The target is a MIP18 family-like domain-containing protein from Archaea.

Target sequence: MTTLEDEVFSRLRSIRDPVSGAPAIPLLLTVNVQDLGDGLVRIVISPRDPYSPTLLSYAEAVKSVALKVAGVKKILIECRNHVMADLINMRLNQGP

Starting antibody Fv, with heavy (HC) and light (LC) chains each numbered sequentially: VH: EVKLQESGPGLVAPSQSLSITCTVSGFSLTSYFVNWVRQPPGKGLEWLGMISKDGNSHYNSALKSRLSISKDNSKSQVFLKMNSLQTDDTARYYCARVESKGGPPLMPYWGQGTSVTVSS VL: DIELTQSPASLAVSLGQRATISCRASKSLLLFGDYLLFWYQQKPGQPPKLLIYLASNRESGVPDRFWGSGSGTDFTLNIHPVEEEDAATYYCQHDYSSPLTFGAGTKLEIK

Predicted starting complex, target first:
């Protein structure tokens, strides 16, 4: 039996660096998926580079991919270990 | 009052290891990232790496194989260790607090730096 | 790595005149609507002192005779009027991405 967390995580592993083709997870960032119930899923993201200029773009991709998983209604993104985490988190959590 | 102060060995022989401690006061290491920067005598500034508020370290790739950054939140100390020293590692070593006010980061607070000479 | 090229390497300016220091980045420093370019003043025996953040904002306590401008890849620090205490080395720095890099510095002397 596969949990919603497992299904979301499996789908996120398909995200690639568009330049190199390498897997973004875990090479560029690590993720933790938490099912909060009622279709609400929180995803915690930690980048390998705390100054990464591309973290927002990857976090947006994570949100987009996770929303396509059956049973997911809303995604909360929480970025950690980035110098601009507060700004990025504010932008990611505007909307669904 | 925000303060950072570096302390280190002063003189070190080539091939040995460097250990520098950055002691901070007026803020918690659980709330701010800390950068390490060095400056060889008469030369410019080189970023070495940093430690996040959660204790994750990131290094300048040119020095990554020789560097280790760690901290002890309860002692308000950040540690820099560098192995396999060479004479061109002679520099003044600084720690600096990374400040983010809901936007891009800046470094308004620096320690005085500690001088390290690598000499045979 | 992003390279910051400062010019000139040194300059001598008469008291009361304008000093202009250039910093050119090897790529645009624009991120989230801000240019991630910073200016520092450093006097002998002291740590760098932050003067300008995000290309054009003065840090608290910095006199208005210091001002930054520029966009994209081309930035300047201006000092007008130059005063005796402004004799120092000036560095630009970016934190657009890791590694953070600094320009080679510009030494300002007062003639």
């Amino acid at each position: 039996m596969t949990t919603l967390e497992d299904e979301v995580f499996s789908r996120l592993r398909s995200i690639r660096d568009p330049v190199s083709g390498a897997p973004a997870i875990p090479l560029l960032l690590t993720v933790n998926v938490q099912d909060l119930g009622d279709g609400l899923v929180r995803i915690v993201i930690s980048p390998r580079d705390p100054y990464s200029p591309t973290l927002l773009s990857y976090a947006e991709a994570v949100k987009s991919v996770a929303l396509k998983v059956a049973g997911v209604k809303k995604i909360l993104i929480e970025c950690r270990n980035h110098v601009m985490a507060d700004l990025i988190n504010m932008r990611l959590n505007q909307g669904p | 009052e925000v303060k950072l102060q570096e302390s280190g060995p002063g003189l070190v022989a080539p091939s040995q290891s460097l250990s520098i401690t950055c002691t901070v006061s007026g803020f918690s290491l659980t709330s701010y990232f800390v950068n390490w920067v060095r400056q060889p005598p008469g030369k410019g500034l080189e970023w070495l790496g940093m430690i996040s508020k959660d204790g994750n370290s990131h290094y300048n790739s040119a020095l990554k194989s020789r560097l280790s950054i760690s901290k002890d939140n309860s002692k308000s100390q950040v540690f820099l260790k560098m192995n396999s020293l060479q004479t061109d590692d002679t520099a003044r070593y600084y720690c600096a607090r990374v400040e983010s006010k809901g936007g891009p980061p800046l470094m308004p607070y620096w320690g005085q730096g500690t001088s390290v000479t690598v000499s045979s | 790595d992003i390279e910051l090229t400062q010019s000139p390497a040194s300059l001598a300016v008469s008291l009361g005149q304008r000093a202009t220091i250039s910093c050119r980045a090897s790529k645009s420093l624009l991120l989230f609507g801000d240019y991630l370019l910073f200016w520092y003043q450093q006097k002998p025996g002291q740590p760098p002192k932050l003067l300008i953040y995000l290309a054009s904002n003065r840090e608290s306590g910095v006199p208005d005779r210091f001002w930054g401008s520029g966009s994209g890849t081309d930035f300047t620090l201006n000092i007008h009027p130059v005063e005796e205490e402004d004799a120092a080395t000036y560095y630009c720095q970016h934190d657009y991405s890791s590694p953070l890099t600094f320009g080679a510095g510009t030494k300002l002397e007062i003639k």

All structures and binding effects here are computed, not measured.

The first step, LC L100P, changes a CDR-L3 leucine that rests against target Y51. The change is instructive because it leaves predicted binding about where it was. Proline also meets Y51, and LC S98 gains a contact with that ring while HC H58 loses one with target D49. A compact nonpolar residue apparently serves as well as leucine. The starting design remains the incumbent, the best so far, on which each step builds.

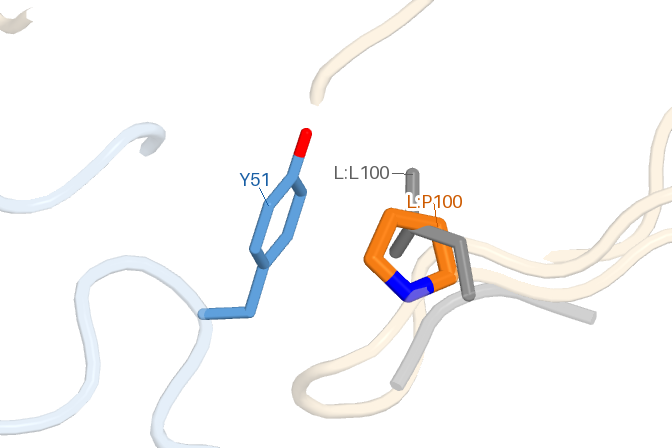
LC L100P is shown beside target Y51, with the old side chain gray, the new one orange and the target residue blue. Only one of the repeated predictions is pictured each time, with dashes for its possible hydrogen bonds; the text follows the consensus of the predictions, so the two can differ.

HC N35F replaces a CDR-H1 asparagine that hydrogen-bonds to target Y51. Checked in silico, it looks like a severe downgrade and is discarded. No reliable bound structure emerges. Phenylalanine cannot make the hydrogen bond, and its ring may also crowd the tyrosine.

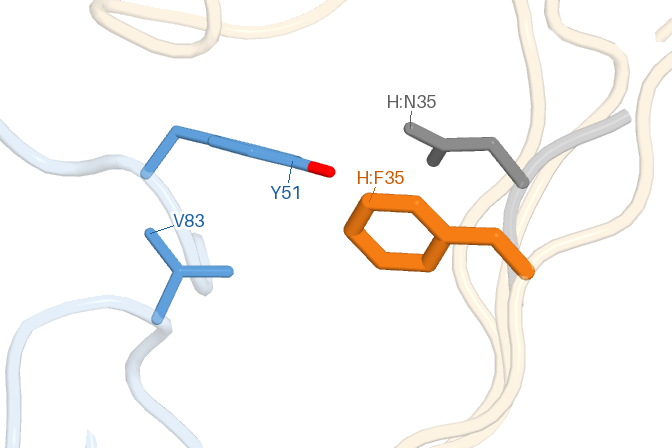
HC N35F is shown with target Y51 and V83.

HC G102L adds a side chain at a CDR-H3 position with no stable target contact. Compared with the incumbent, its predicted binding is judged about equivalent, so glycine stays. Leucine finds no lasting partner either, which probably explains the tie, although HC V98 gains a contact with target V83.

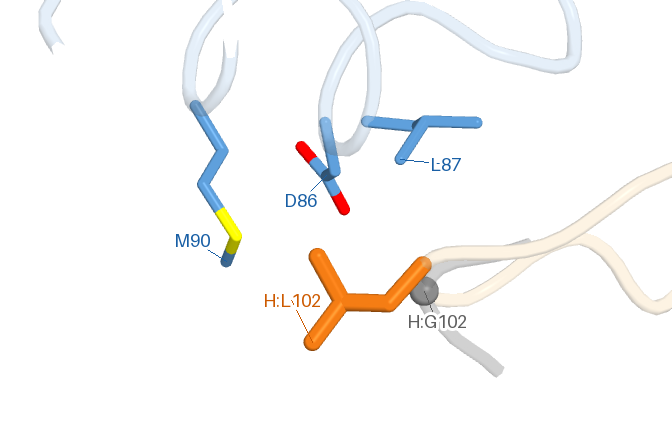
HC G102L is shown with target D86, L87 and M90.

LC S98P changes a CDR-L3 serine that only grazes target D49 and Y51. Against the incumbent, it likely loses heavily on binding, and it is dropped. The complex cannot be modelled with confidence. Such faint contacts do not explain the loss, but proline restricts the backbone and removes its amide hydrogen, either of which could disturb the loop.

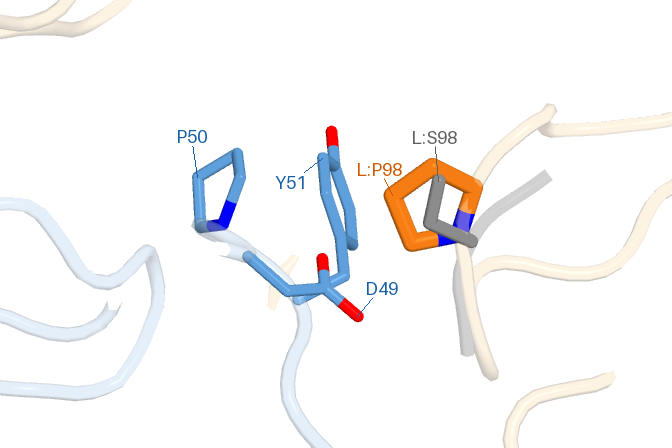
LC S98P is shown with target D49, P50 and Y51.

HC D54E lengthens a CDR-H2 aspartate that scarcely reaches target R80 and N81. With this change, affinity is expected to increase, and the variant becomes the incumbent. Glutamate lies against both loop residues and hydrogen-bonds to the backbone of N81. Since the charge is unchanged, the benefit probably comes from the reach of one extra methylene group.

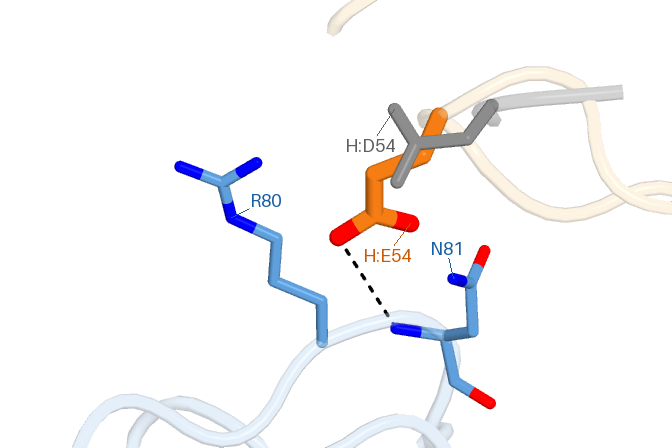
HC D54E is shown with target R80 and N81.

LC L100M exchanges the leucine against target Y51 for a longer, unbranched side chain. The change merits attention because it impairs predicted binding, so leucine stays. Methionine still touches Y51, but HC P105 loses its contact with that ring, and LC S98 loses a hydrogen bond that it makes to target D49 in the current incumbent. The extra length seems to unsettle the neighbours.

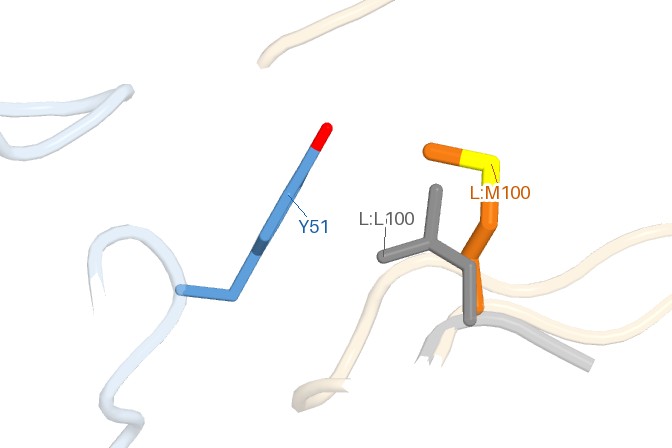
LC L100M is shown with target Y51.

LC S98Y replaces that serine, which now hydrogen-bonds to target D49 through both backbone and side chain. By computation it looks like a major downgrade and is set aside. Tyrosine leans on D49 without either bond, and HC H58 loses its hydrogen bond to the backbone of target R48. The ring is probably too bulky for this loop's close approach.

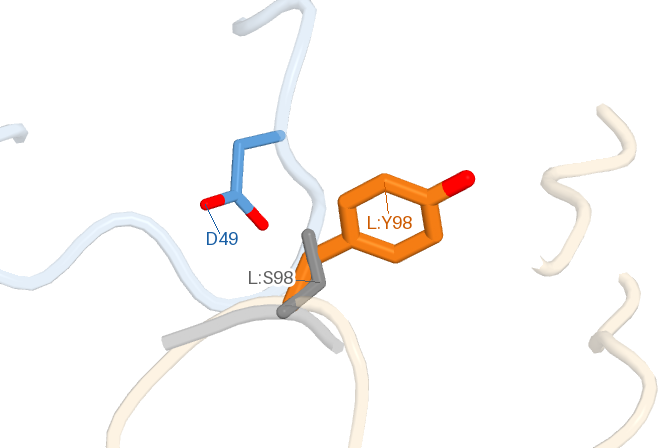
LC S98Y is shown with target D49.

LC S98H puts a smaller, polar ring in place of the same serine bonded to target D49. Its predicted binding is judged far worse than the incumbent's, and serine is retained. There is no dependable model of the new contacts, but the result suggests that hydrogen-bonding ability cannot make up for bulk here.

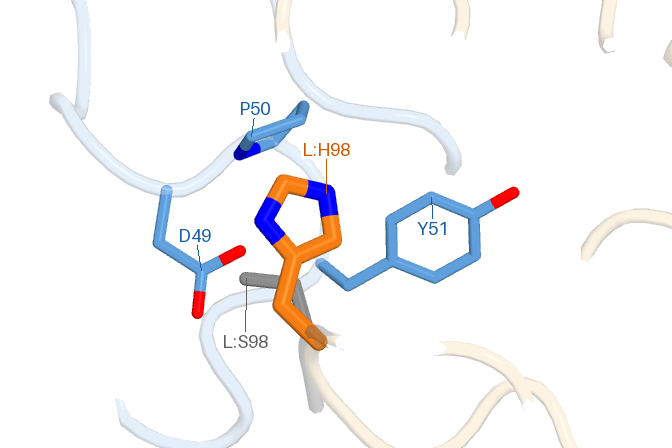
LC S98H is shown with target D49, P50 and Y51.

LC D95S removes a CDR-L3 carboxylate from a residue lying against target Y51. It likely wins on binding, and it joins HC D54E in the incumbent. Serine keeps the same partner, so the contacts alone do not explain the gain. One possibility is that a small neutral group costs less to shield from water than a charged one.

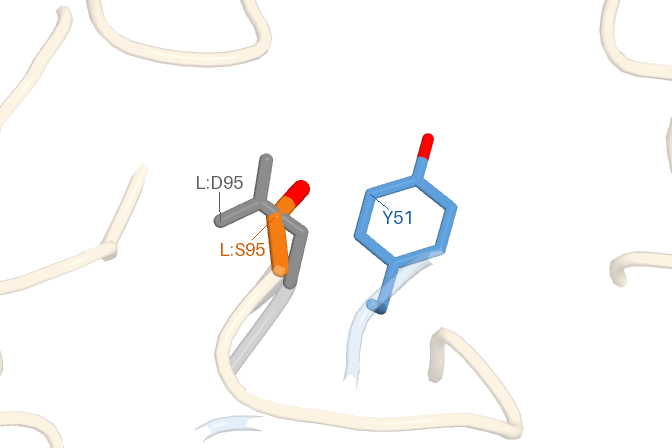
LC D95S is shown with target Y51.

HC S100N enlarges a CDR-H3 serine that touches target V83. With this change, affinity will probably stay put, and the incumbent stands. Asparagine also touches V83, whose nonpolar side chain presumably has nothing more to offer an amide.

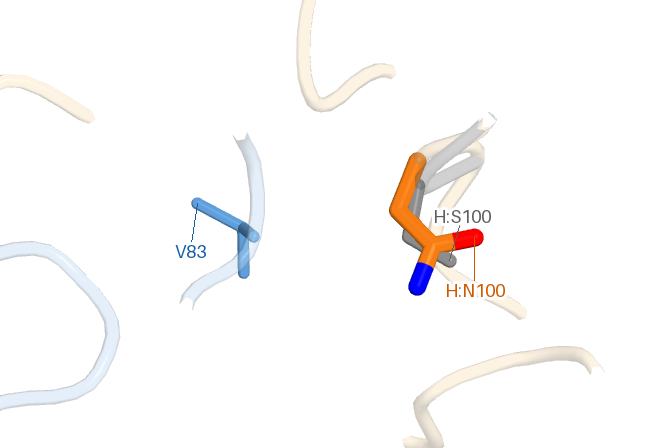
HC S100N is shown with target V83.

LC L31V shortens a CDR-L1 leucine that sits against target P53. It is informative because it hardly moves predicted binding, and it is not adopted. Valine still reaches P53, although the adjacent LC F32 loses contact with target R91. Either branched hydrophobic residue seems able to cover the proline.

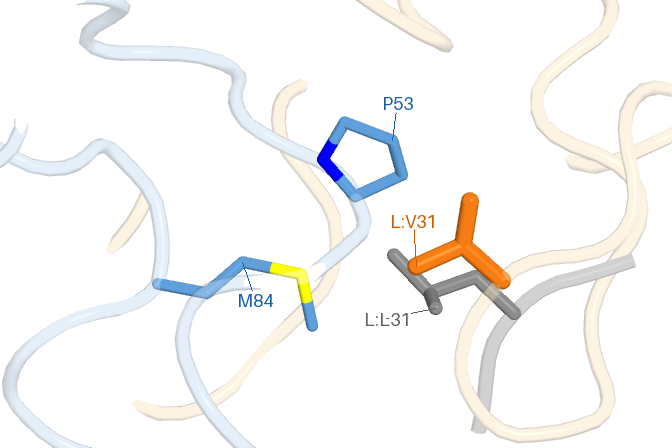
LC L31V is shown with target P53 and M84.

HC E54N replaces the glutamate that contacts target R80 and bonds to the backbone of target N81. Checked in silico, it looks like a downgrade, so glutamate stays. Asparagine hydrogen-bonds to N81 but gives up the packing against both residues, and HC S100 loses touch with target V83. Aspartate and asparagine are both shorter than glutamate and both fare worse, which supports reach as the explanation.

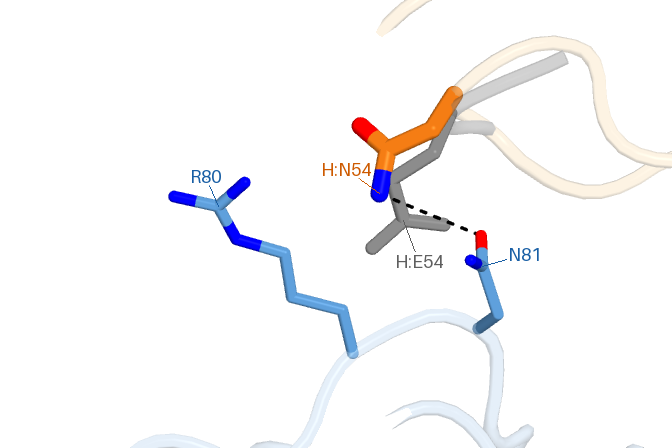
HC E54N is shown with target R80 and N81.

HC V98M extends a CDR-H3 valine that only brushes target Y51 and V83. Set beside the incumbent, its computed binding is judged much worse, and it is rejected. Methionine does reach Y51, but HC M50 loses its packing against that ring, as do HC S52 against target N81 and HC S100 against V83. The longer side chain appears to make its contact by displacing others.

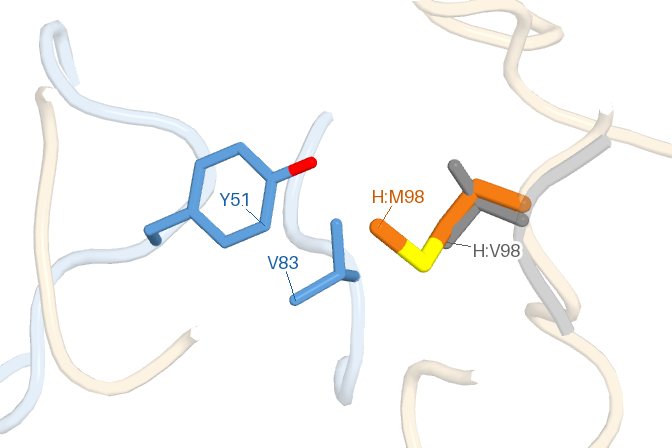
HC V98M is shown with target Y51 and V83.

LC S98A strips the hydroxyl from the serine whose side chain and backbone bond to target D49. Against the incumbent, it likely ties on binding, so serine remains. Alanine keeps the backbone bond, and the hydroxyl seems dispensable. Read alongside proline, tyrosine and histidine, this suggests that small size and an undisturbed backbone are what count.

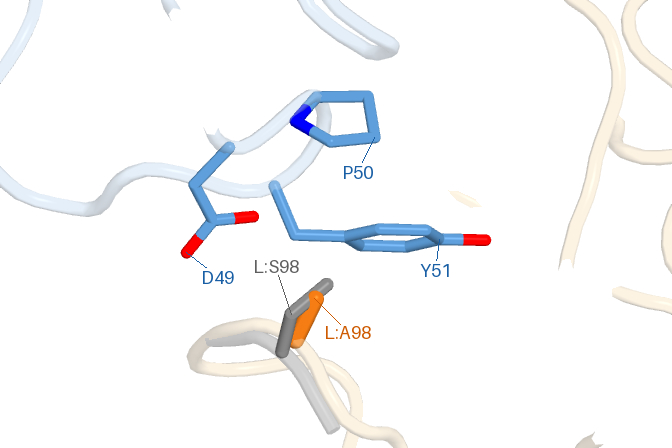
LC S98A is shown with target D49, P50 and Y51.

LC L100R puts a long, charged side chain where leucine meets target Y51. With this change, affinity will probably fall sharply, and it is not carried forward. Modelling gives no trustworthy arrangement of the complex. Given that proline is tolerated and methionine is worse, arginine plausibly adds the cost of burying a charge to that of excess length.

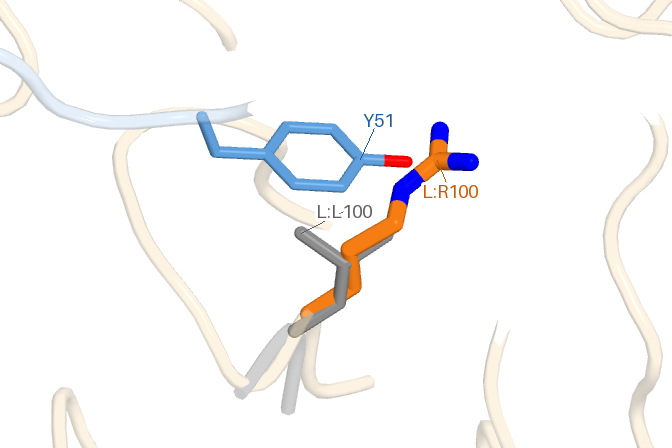
LC L100R is shown with target Y51.

HC H58F changes a CDR-H2 histidine that rests on target P50 and hydrogen-bonds to the backbone of target R48. It is worth a look because it improves predicted binding, and it enters the incumbent. Phenylalanine forfeits the bond but lies against target R48, P50 and N81, while HC M50 and HC V98 gain contacts with target V83. Broader packing across both target loops seems to outweigh the lost bond.

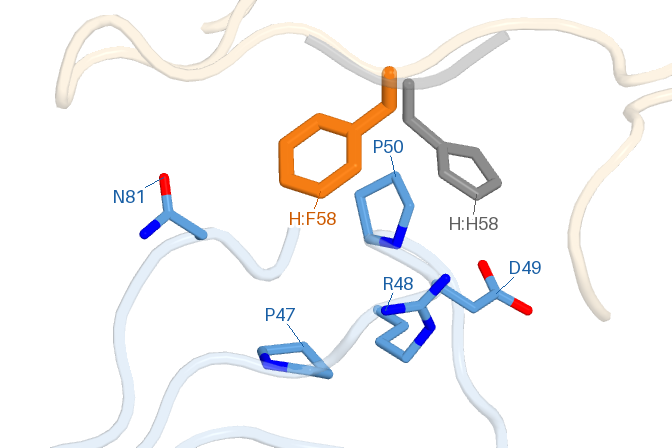
HC H58F is shown with target P47, R48, D49, P50 and N81.

HC S52H enlarges a CDR-H2 serine that nestles against target N81 and hydrogen-bonds to it. In silico it looks like a steep downgrade and is discarded. Histidine preserves both interactions, and HC F58 picks up target D49. However, HC K53 loses its salt bridge with target D86, HC E54 parts from target R80, and HC M50 parts from target V83. Making room for the ring probably shifts the surrounding loop.

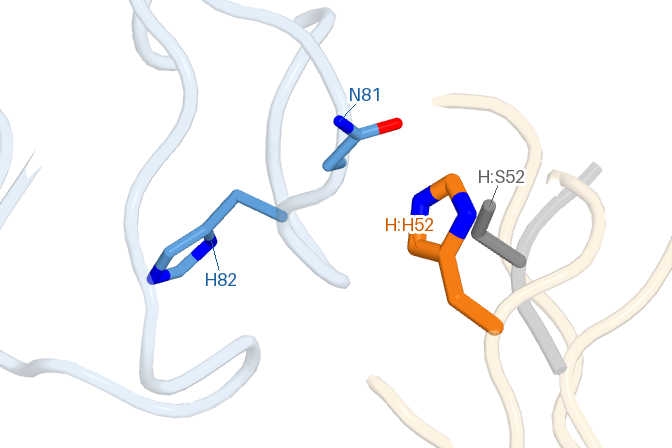
HC S52H is shown with target N81 and H82.

The best design overall carries HC D54E, HC H58F and LC D95S. It is predicted to bind far better than the starting Fv, and its interface is modelled with confidence.

Final sequence: VH: EVKLQESGPGLVAPSQSLSITCTVSGFSLTSYFVNWVRQPPGKGLEWLGMISKEGNSFYNSALKSRLSISKDNSKSQVFLKMNSLQTDDTARYYCARVESKGGPPLMPYWGQGTSVTVSS VL: DIELTQSPASLAVSLGQRATISCRASKSLLLFGDYLLFWYQQKPGQPPKLLIYLASNRESGVPDRFWGSGSGTDFTLNIHPVEEEDAATYYCQHSYSSPLTFGAGTKLEIK

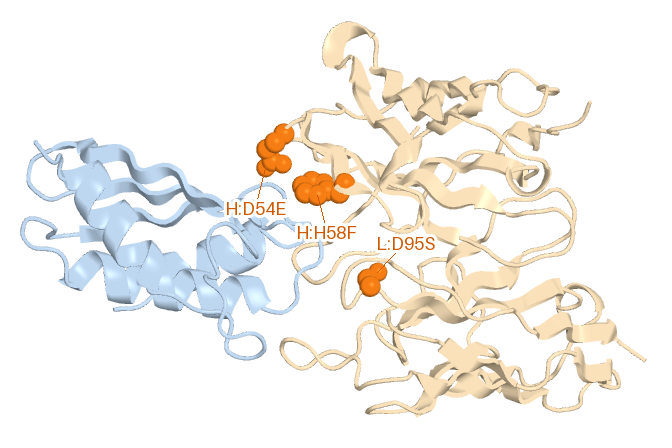
The whole final complex is shown with the target pale blue, the binder pale orange and the side chains that differ from the start as orange spheres.

The predictions favor a binder that fits closely around two target loops, R48 to P53 and R80 to M84. On the first, target Y51 is best served by a hydrogen bond from HC N35, a compact nonpolar residue such as leucine or proline at LC 100, and neutral serine over aspartate at LC 95. Target D49 calls for serine or alanine at LC 98, with the backbone free to bond. Target P53 accepts leucine or valine at LC 31, alongside LC Y96 and LC S97.

Around target N81 on the second loop, the predictions favor a small serine at HC 52, the reach of glutamate at HC 54, and a phenylalanine at HC 58 that spans both loops. The modelled interface also draws on packing by HC F33, HC M50, HC P105 and LC F32, a hydrogen bond from HC N56 to target N81, and the salt bridge from HC K53 to target D86, although no step varies these positions.

The changes to avoid are rings at HC 35, HC 52 and LC 98, proline at LC 98, shorter side chains at HC 54, and longer ones at HC 98 or LC 100, especially arginine at the latter. Added size tends to help predicted binding where it extends contact with the target while leaving neighbouring interactions intact.